The target is a phage tail assembly protein from Cronobacter, or possibly one domain of it. Its binding site is mostly helical, with loops at the edges, and the binder is an 84-residue helical minibinder.

Target sequence: MTQTNENTVTLVNPVKRGEQEISTITVIKPNAGTLRGVGLAALATCEVDALIKVLPRMTYPNLTEQEVIALELPDLMALAGKVVGFLSPTSEA

Starting binder sequence: GDEEEELEALLSPKDRRTAKAFRENLDDFIKAAKEAEDPEIKEAIIRAGISLKEEYKDYVKDKSEPLYNIAEAIFKDFLKAVSD

Co-folded model of the target and the binder:
């Protein structure tokens, strides 16, 4: 009975931090501080510069900008899909 | 369907995970687009998914022919889903 979060992504290419690997990332619902300096239209269209700025604020474990920049396309867009899900006005999901 | 499943059997383990990631990513876009109440947000989400077609195809074109073909099938399913 694995607790699977709808906002959890399993990376195809885990992020390496020395001896550790991060293979599972949870995307956290944003607040106004999370979105500061980032346009909602840019997020809705998944512009890479917008994702690089917000994902460090929206991920657990928190990714650095350098780690976001290094993501392979399938992993970046999987996180983007979760971010886009928070832009729709849905209670709970 | 069955044709996609047969192609997945030809993939390396990493390419299989890549194909799964593409499918799950686009399923998230479909869900978000359908749940969006604001028409401008819905349109933006659909356009983002459509614009990813060339990005995903470019990403997979040098990896393997089965992966390229699966990416095509996944995008066909995406387009059908957002058209309805």
């Amino acid at each position: 009975m694995t607790q699977t979060n709808e906002n959890t992504v399993t990376l195809v290419n885990p992020v390496k931090r020395g001896e550790q690997e991060i293979s599972t990332i949870t995307v956290i619902k944003p607040n106004a501080g999370t979105l500061r300096g980032v346009g909602l239209a840019a997020l809705a269209t998944c512009e890479v510069d917008a994702l690089i700025k917000v994902l460090p604020r929206m991920t657990y474990p928190n990714l650095t900008e350098q780690e976001v920049i290094a993501l392979e396309l399938p992993d970046l867009m999987a996180l983007a899909g979760k971010v886009v899900g928070f832009l729709s006005p849905t209670s709970e999901a | 369907g069955d044709e996609e499943e047969e192609l997945e059997a030809l993939l390396s383990p990493k390419d299989r995970r890549t194909a799964k990631a593409f499918r799950e990513n686009l399923d998230d876009f479909i869900k978000a687009a359908k749940e969006a109440e604001d028409p401008e947000i819905k349109e933006a989400i659909i356009r983002a998914g459509i614009s990813l077609k060339e990005e995903y195809k470019d990403y997979v074109k040098d990896k393997s022919e089965p992966l390229y073909n699966i990416a095509e099938a996944i995008f066909k399913d995406f387009l059908k889903a957002v058209s309805d």

All structures and outcomes here are computed, so each statement about binding reflects a predicted interface, with no measurement behind it. Swaps always refer to the binder, and each variant is made from, and compared with, the best design so far.

## Variant 1: L52Q+Y59I

In the binder's third helix, L52 rests on target M77, while Y59 lies against target E72, L73 and P74 and hydrogen-bonds to E72. Swapping both gives a far poorer predicted binder. No reliable bound arrangement emerges. Making the leucine polar or removing the tyrosine's ring and hydroxyl could each be responsible.

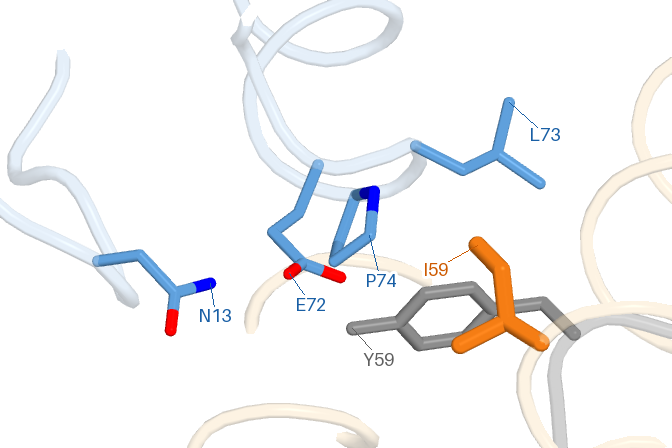
Y59I, laid onto the earlier design's pose, with the old side chain gray, the new one orange, and target N13, E72, L73 and P74 blue. Throughout, dashed lines are the polar contacts of just the one model drawn; a bond that most other predictions lack is treated as absent in the text.

## Variant 2: E37R

Binder E37 sits in a loop against target P89, and arginine reverses its charge. The modelled interaction gets stronger. R37 only grazes target E92, while binder A21 gains contact with target P74. A positive charge may suit the nearby glutamate better, though so light a contact is thin evidence. E37R is carried forward.

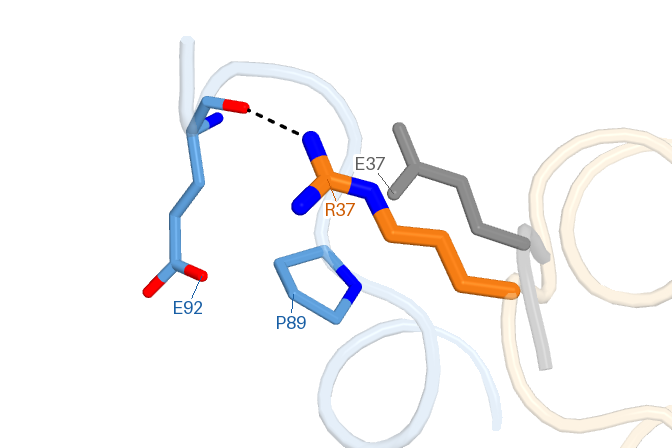
E37R with target P89 and E92.

## Variant 3: E24R+A36L

E24, in the binder's second helix, forms a salt bridge with target K82, whereas loop residue A36 has no steady target contact. Together the swaps are predicted to diminish binding greatly, and the binder cannot be placed with confidence. Arginine may repel the lysine, or leucine may crowd the loop, but the two effects cannot be separated.

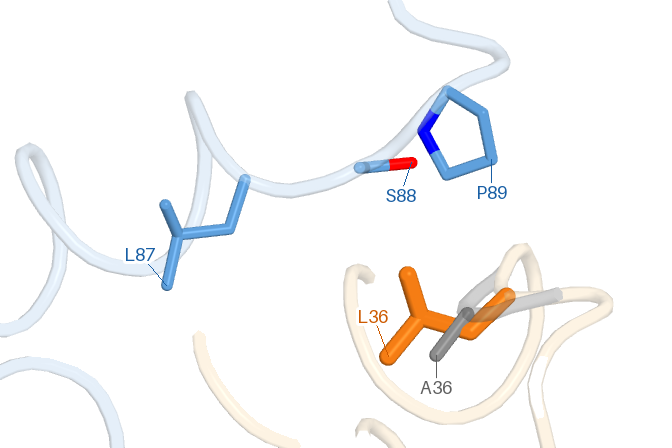
A36L with target L87, S88 and P89.

## Variant 4: K53S

Serine shortens K53, a third-helix residue with no lasting hold on the target. The result is a poorer predicted binder. S53 brushes target M77. Despite some new packing elsewhere, binder A21 and F22 leave target P74, and binder N25 loses its hydrogen bond to the backbone of target M77. Serine favors helices less than lysine does, so it may unsettle the interface indirectly.

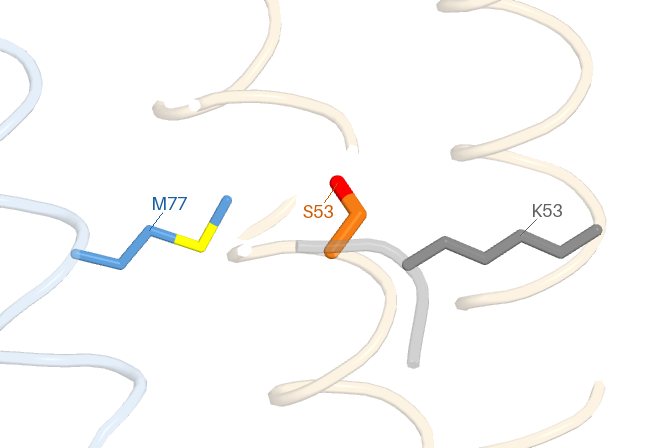
K53S with target M77.

## Variant 5: E5A

E5 lies in the binder's first helix and makes no steady contact with the target. With alanine there, predicted binding is about the same. A5 finds no partner either, which probably explains the indifference. The swap is not kept.

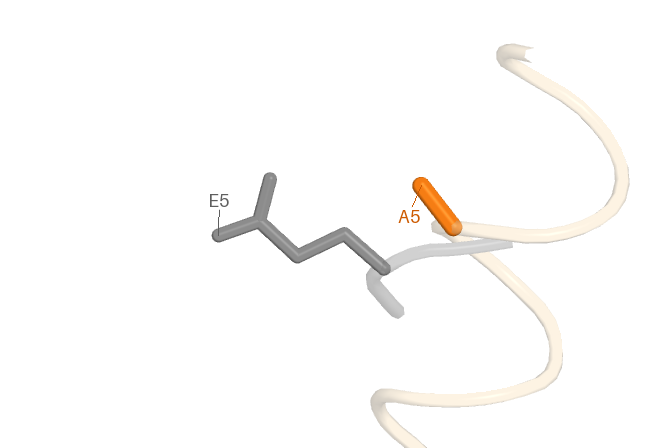
E5A, with no target residue close enough to draw.

## Variant 6: A44L

Binder A44, in the third helix, touches the target's own A44. When it grows into leucine, the modelled interaction gets weaker. L44 reaches target A44 and T45, and binder N25 meets target A78, but binder A21 and F22 lose target P74. In this design, the added bulk may shift the binder enough to disturb distant packing.

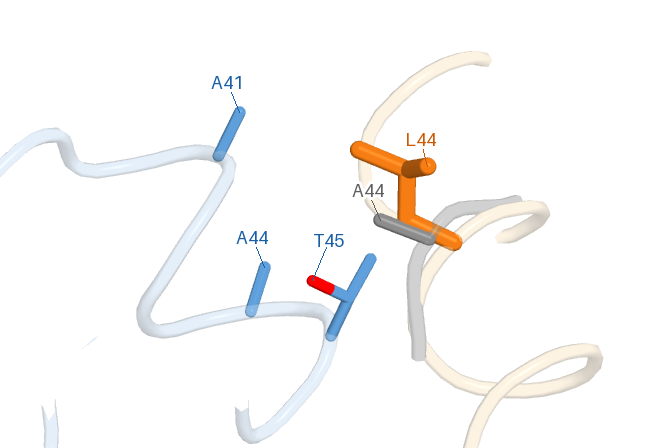
A44L with target A41, A44 and T45.

## Variant 7: T18Q

T18, in the binder's second helix, sits against target P74. Glutamine here is predicted to diminish binding. Q18 merely skims target V12. Binder A21 and F22 also come off P74, and binder I45 leaves target V84, although binder A48 gains target C46. The longer side chain seems to fit less well beside the proline.

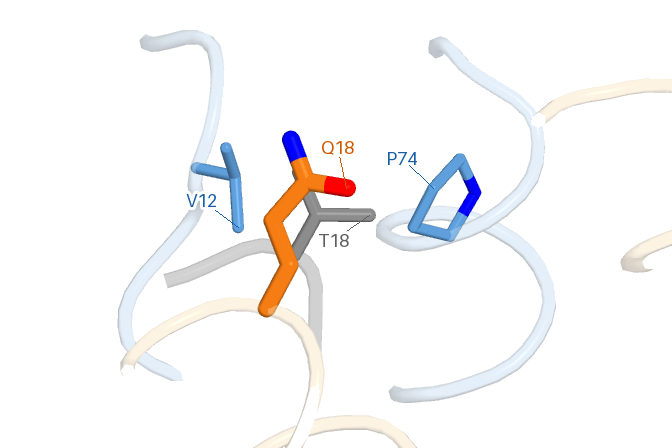
T18Q with target V12 and P74.

## Variant 8: L52I

Binder L52, which leans on target M77 from the third helix, becomes its isomer isoleucine. This variant is a poorer predicted binder. I52 still touches M77, and binder E55 and Y56 gain target L73 and P74 respectively, yet binder A21 and F22 lose P74. Branching nearer the backbone probably changes how the helices settle, even with hydrophobicity preserved.

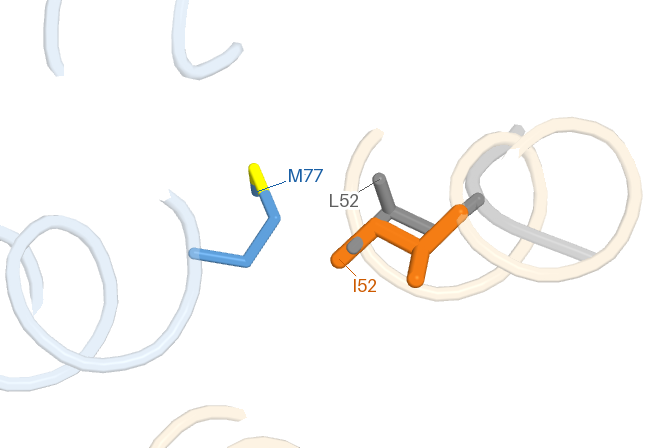
L52I with target M77.

## Variant 9: T18V

Valine keeps the shape of binder T18, which contacts target P74, but trades its hydroxyl for a methyl. The modelled interaction gets much weaker. V18 hardly reaches target V12, binder A21 and F22 lose P74, and binder N25 gives up its hydrogen bond to target M77. Taken with the glutamine result, this suggests that both threonine's compactness and its hydroxyl matter.

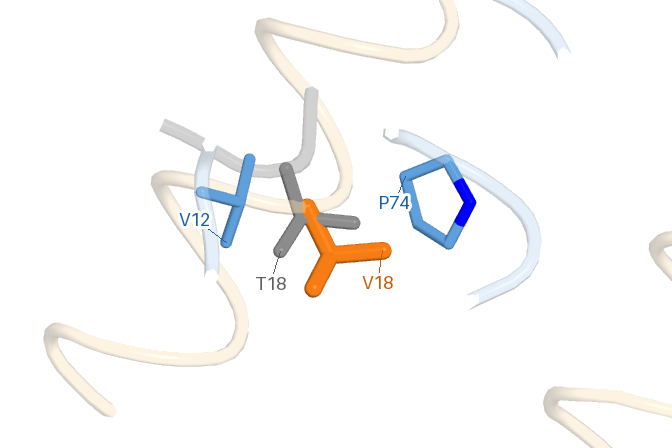
T18V with target V12 and P74.

## Variant 10: N25A+E35N

In the binder's second helix, N25 lies against target M77 and hydrogen-bonds to its backbone, while E35 touches target T90. The pair of swaps is predicted to boost binding greatly.

A25 stays on M77 without the hydrogen bond, and N35 lightly touches target S88 and P89. Binder F22 gains target L73, while binder Y56 withdraws from close packing on L73 and M77. A small, helix-favoring alanine may let the helix seat better, but neither swap is tested alone, so neither can take the credit. Both join E37R in the best design so far.

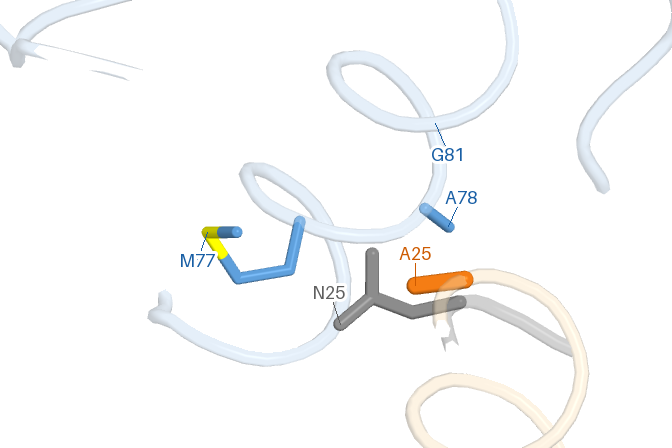
N25A with target M77, A78 and G81.

## Variant 11: K42R+Y56F

In the binder's third helix, K42 has no regular target partner, and Y56 now only grazes target L73. Changing both yields a much poorer predicted binder. R42 remains unengaged, while F56 settles on target L73 and M77. Binder F22 moves from target L73 and P74 to M77. That rearrangement may be the cost, though this pair alone cannot show which swap causes it.

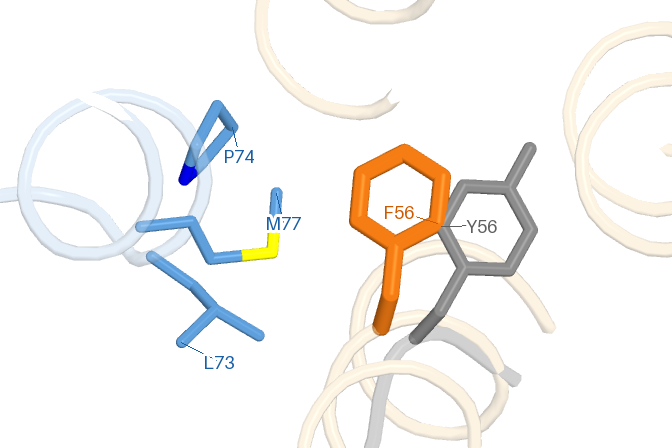
Y56F with target L73, P74 and M77.

## Variant 12: F22L+F29R

Two rings project from the binder's second helix, F22 onto target L73 and P74, and F29 onto target C46, G81 and V84. Replacing them is predicted to diminish binding sharply. L22 holds no steady contact, and R29 trades the ring's packing for a hydrogen bond to the backbone of target M77. That bond probably cannot repay the nonpolar packing lost across both positions.

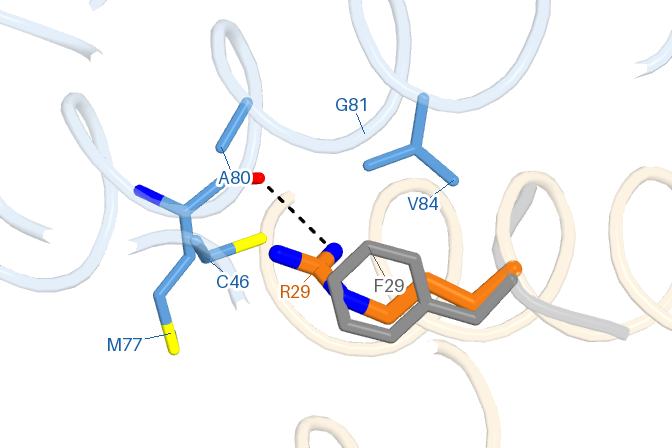
F29R with target C46, M77, A80, G81 and V84.

## Variant 13: A21F+F29Y

These swaps enlarge two second-helix residues: A21, which touches target P74, and F29, which covers target C46, G81 and V84. The modelled interaction becomes far weaker, with no dependable pose from which to read contacts. A ring at position 21 might clash, or the new hydroxyl at position 29 might be buried without a partner.

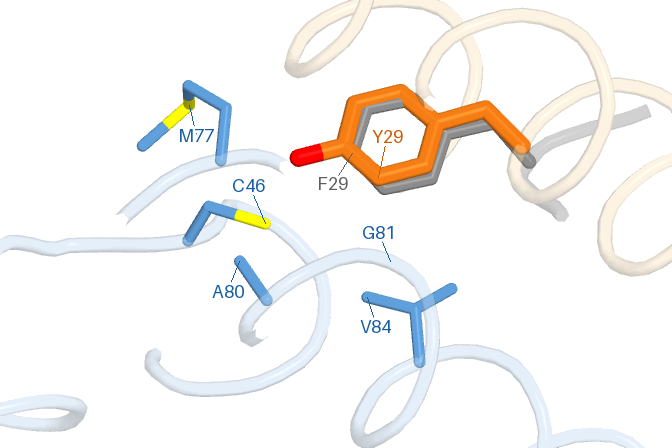
F29Y with target C46, M77, A80, G81 and V84.

## Variant 14: T18Q

Binder T18 still rests on target P74, and glutamine now replaces it in the presence of N25A+E35N. The variant is a far poorer predicted binder. Q18 contacts both target V12 and P74, but binder A21 loses P74 and binder F22 slides from target L73 and P74 to M77. As before, the longer side chain appears to dislodge its neighbors.

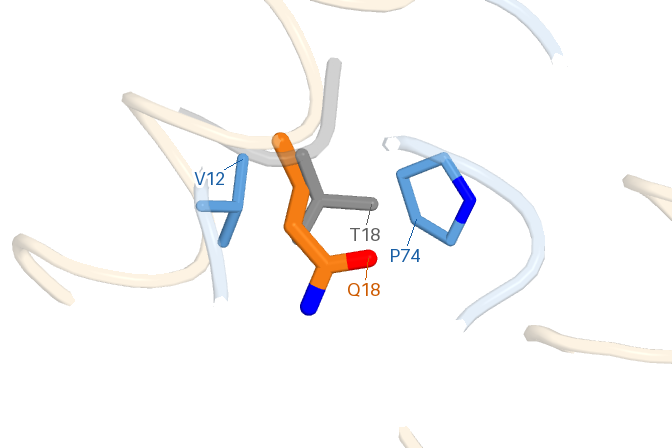
T18Q with target V12 and P74.

## Variant 15: A44L

Binder A44 now touches target A44 and T45. With leucine in its place, the modelled interaction is essentially unchanged. L44 adds target A41, and no contacts are lost elsewhere. The contrast with variant 6 suggests that tolerance for bulk here depends on the rest of the binder. Alanine is retained.

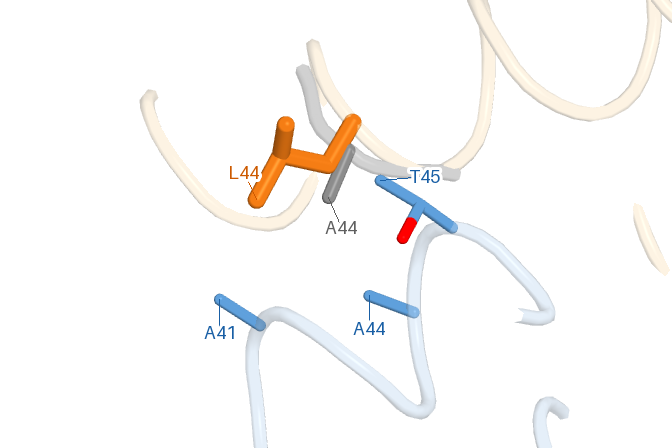
A44L with target A41, A44 and T45.

## Variant 16: E54Y

Tyrosine replaces E54, a third-helix residue without a steady target contact. Predicted binding stays roughly level. Y54 does not engage the target either, so its ring presumably has nothing to add, and the swap is set aside.

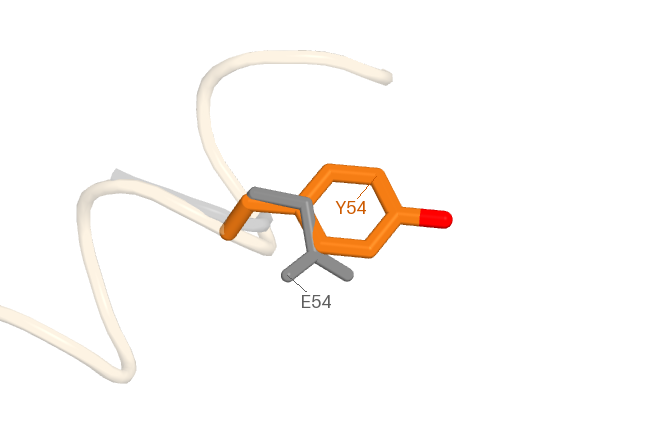
E54Y, with no target residue near enough to draw.

## Variant 17: A44L+Y56F

This variant alters binder A44, lying against target A44 and T45, and binder Y56, in faint contact with target L73. The combination is predicted to diminish binding greatly. L44 adds target A41 and F56 meets target M77, but binder I41 loses target L40, and binder F22 again leaves target L73 and P74 for M77. Since A44L alone is neutral in this design, suspicion falls on Y56F.

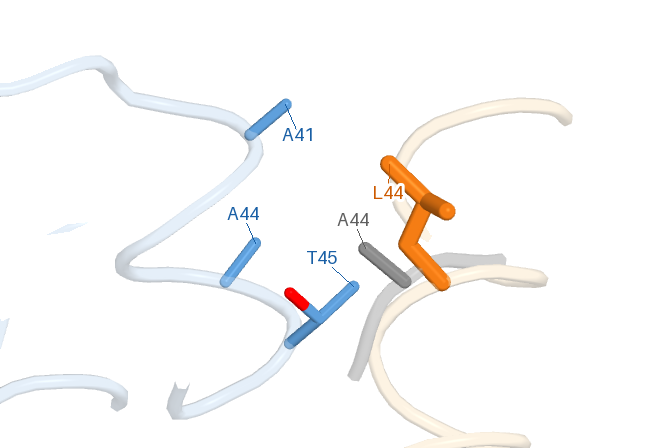
A44L with target A41, A44 and T45.

## Variant 18: Y56F

The only change is the removal of the hydroxyl from binder Y56, which brushes target L73. The modelled interaction gets much weaker. F56 rests on target M77, and binder F22 makes the same move from target L73 and P74 to M77.

Y56F is therefore enough to cause a loss like those in variants 11 and 17. The hydroxyl may help position the binder's rings, but Y56 shows no hydrogen bond to the target, so the contacts leave its role unexplained.

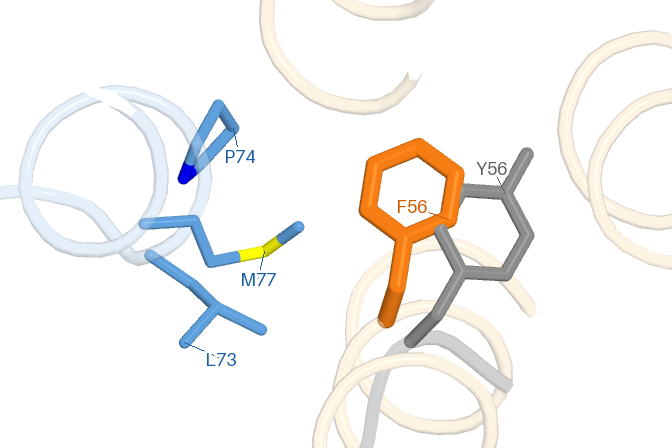
Y56F with target L73, P74 and M77.

## The resulting design

The best design overall is variant 10, which carries N25A+E35N+E37R. It is a far better predicted binder than the starting design, and its interface is modelled with confidence.

Final sequence: GDEEEELEALLSPKDRRTAKAFREALDDFIKAAKNARDPEIKEAIIRAGISLKEEYKDYVKDKSEPLYNIAEAIFKDFLKAVSD

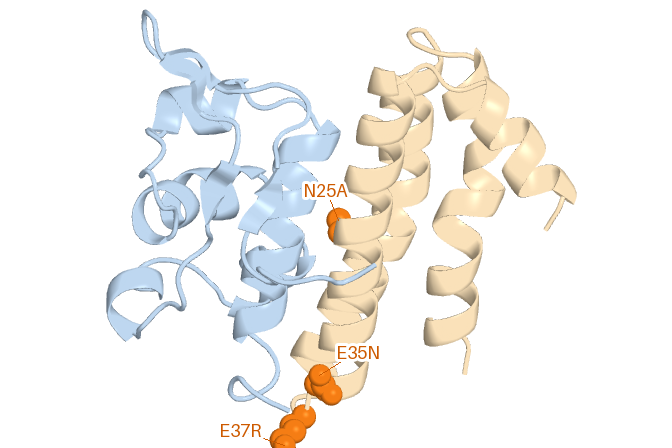
The whole final complex, with the target pale blue, the binder pale orange, and side chains that differ from the start as orange spheres.

## What this target wants from a binder

The predictions favor two helices laid across a largely nonpolar surface. Around target L73 and P74, they favor threonine at binder position 18, alanine at 21, phenylalanine at 22 and tyrosine at 59, which also hydrogen-bonds to target E72. Loss of F22's contact with P74 recurs among the poorer predicted binders, even when new contacts form elsewhere.

Target M77 is met by a small residue at binder position 25 and by leucine at 52, with tyrosine strongly preferred to phenylalanine at nearby 56. Binder F29 covers target C46, G81 and V84, while the acidic binder residues E24 and D28 pair with target K82. At the edge, arginine is favored over glutamate at binder position 37. The preferences at 21, 22, 24, 25, 29 and 59 rest on paired swaps and are less certain.

The predictions argue against lengthening T18, removing the hydroxyl from T18 or Y56, and putting isoleucine at 52 or serine at 53. Extra bulk at binder position 44 is neutral at best, and the swaps at 5 and 54 bring no gain. At this interface, even a chemically conservative swap can cost a great deal of predicted binding.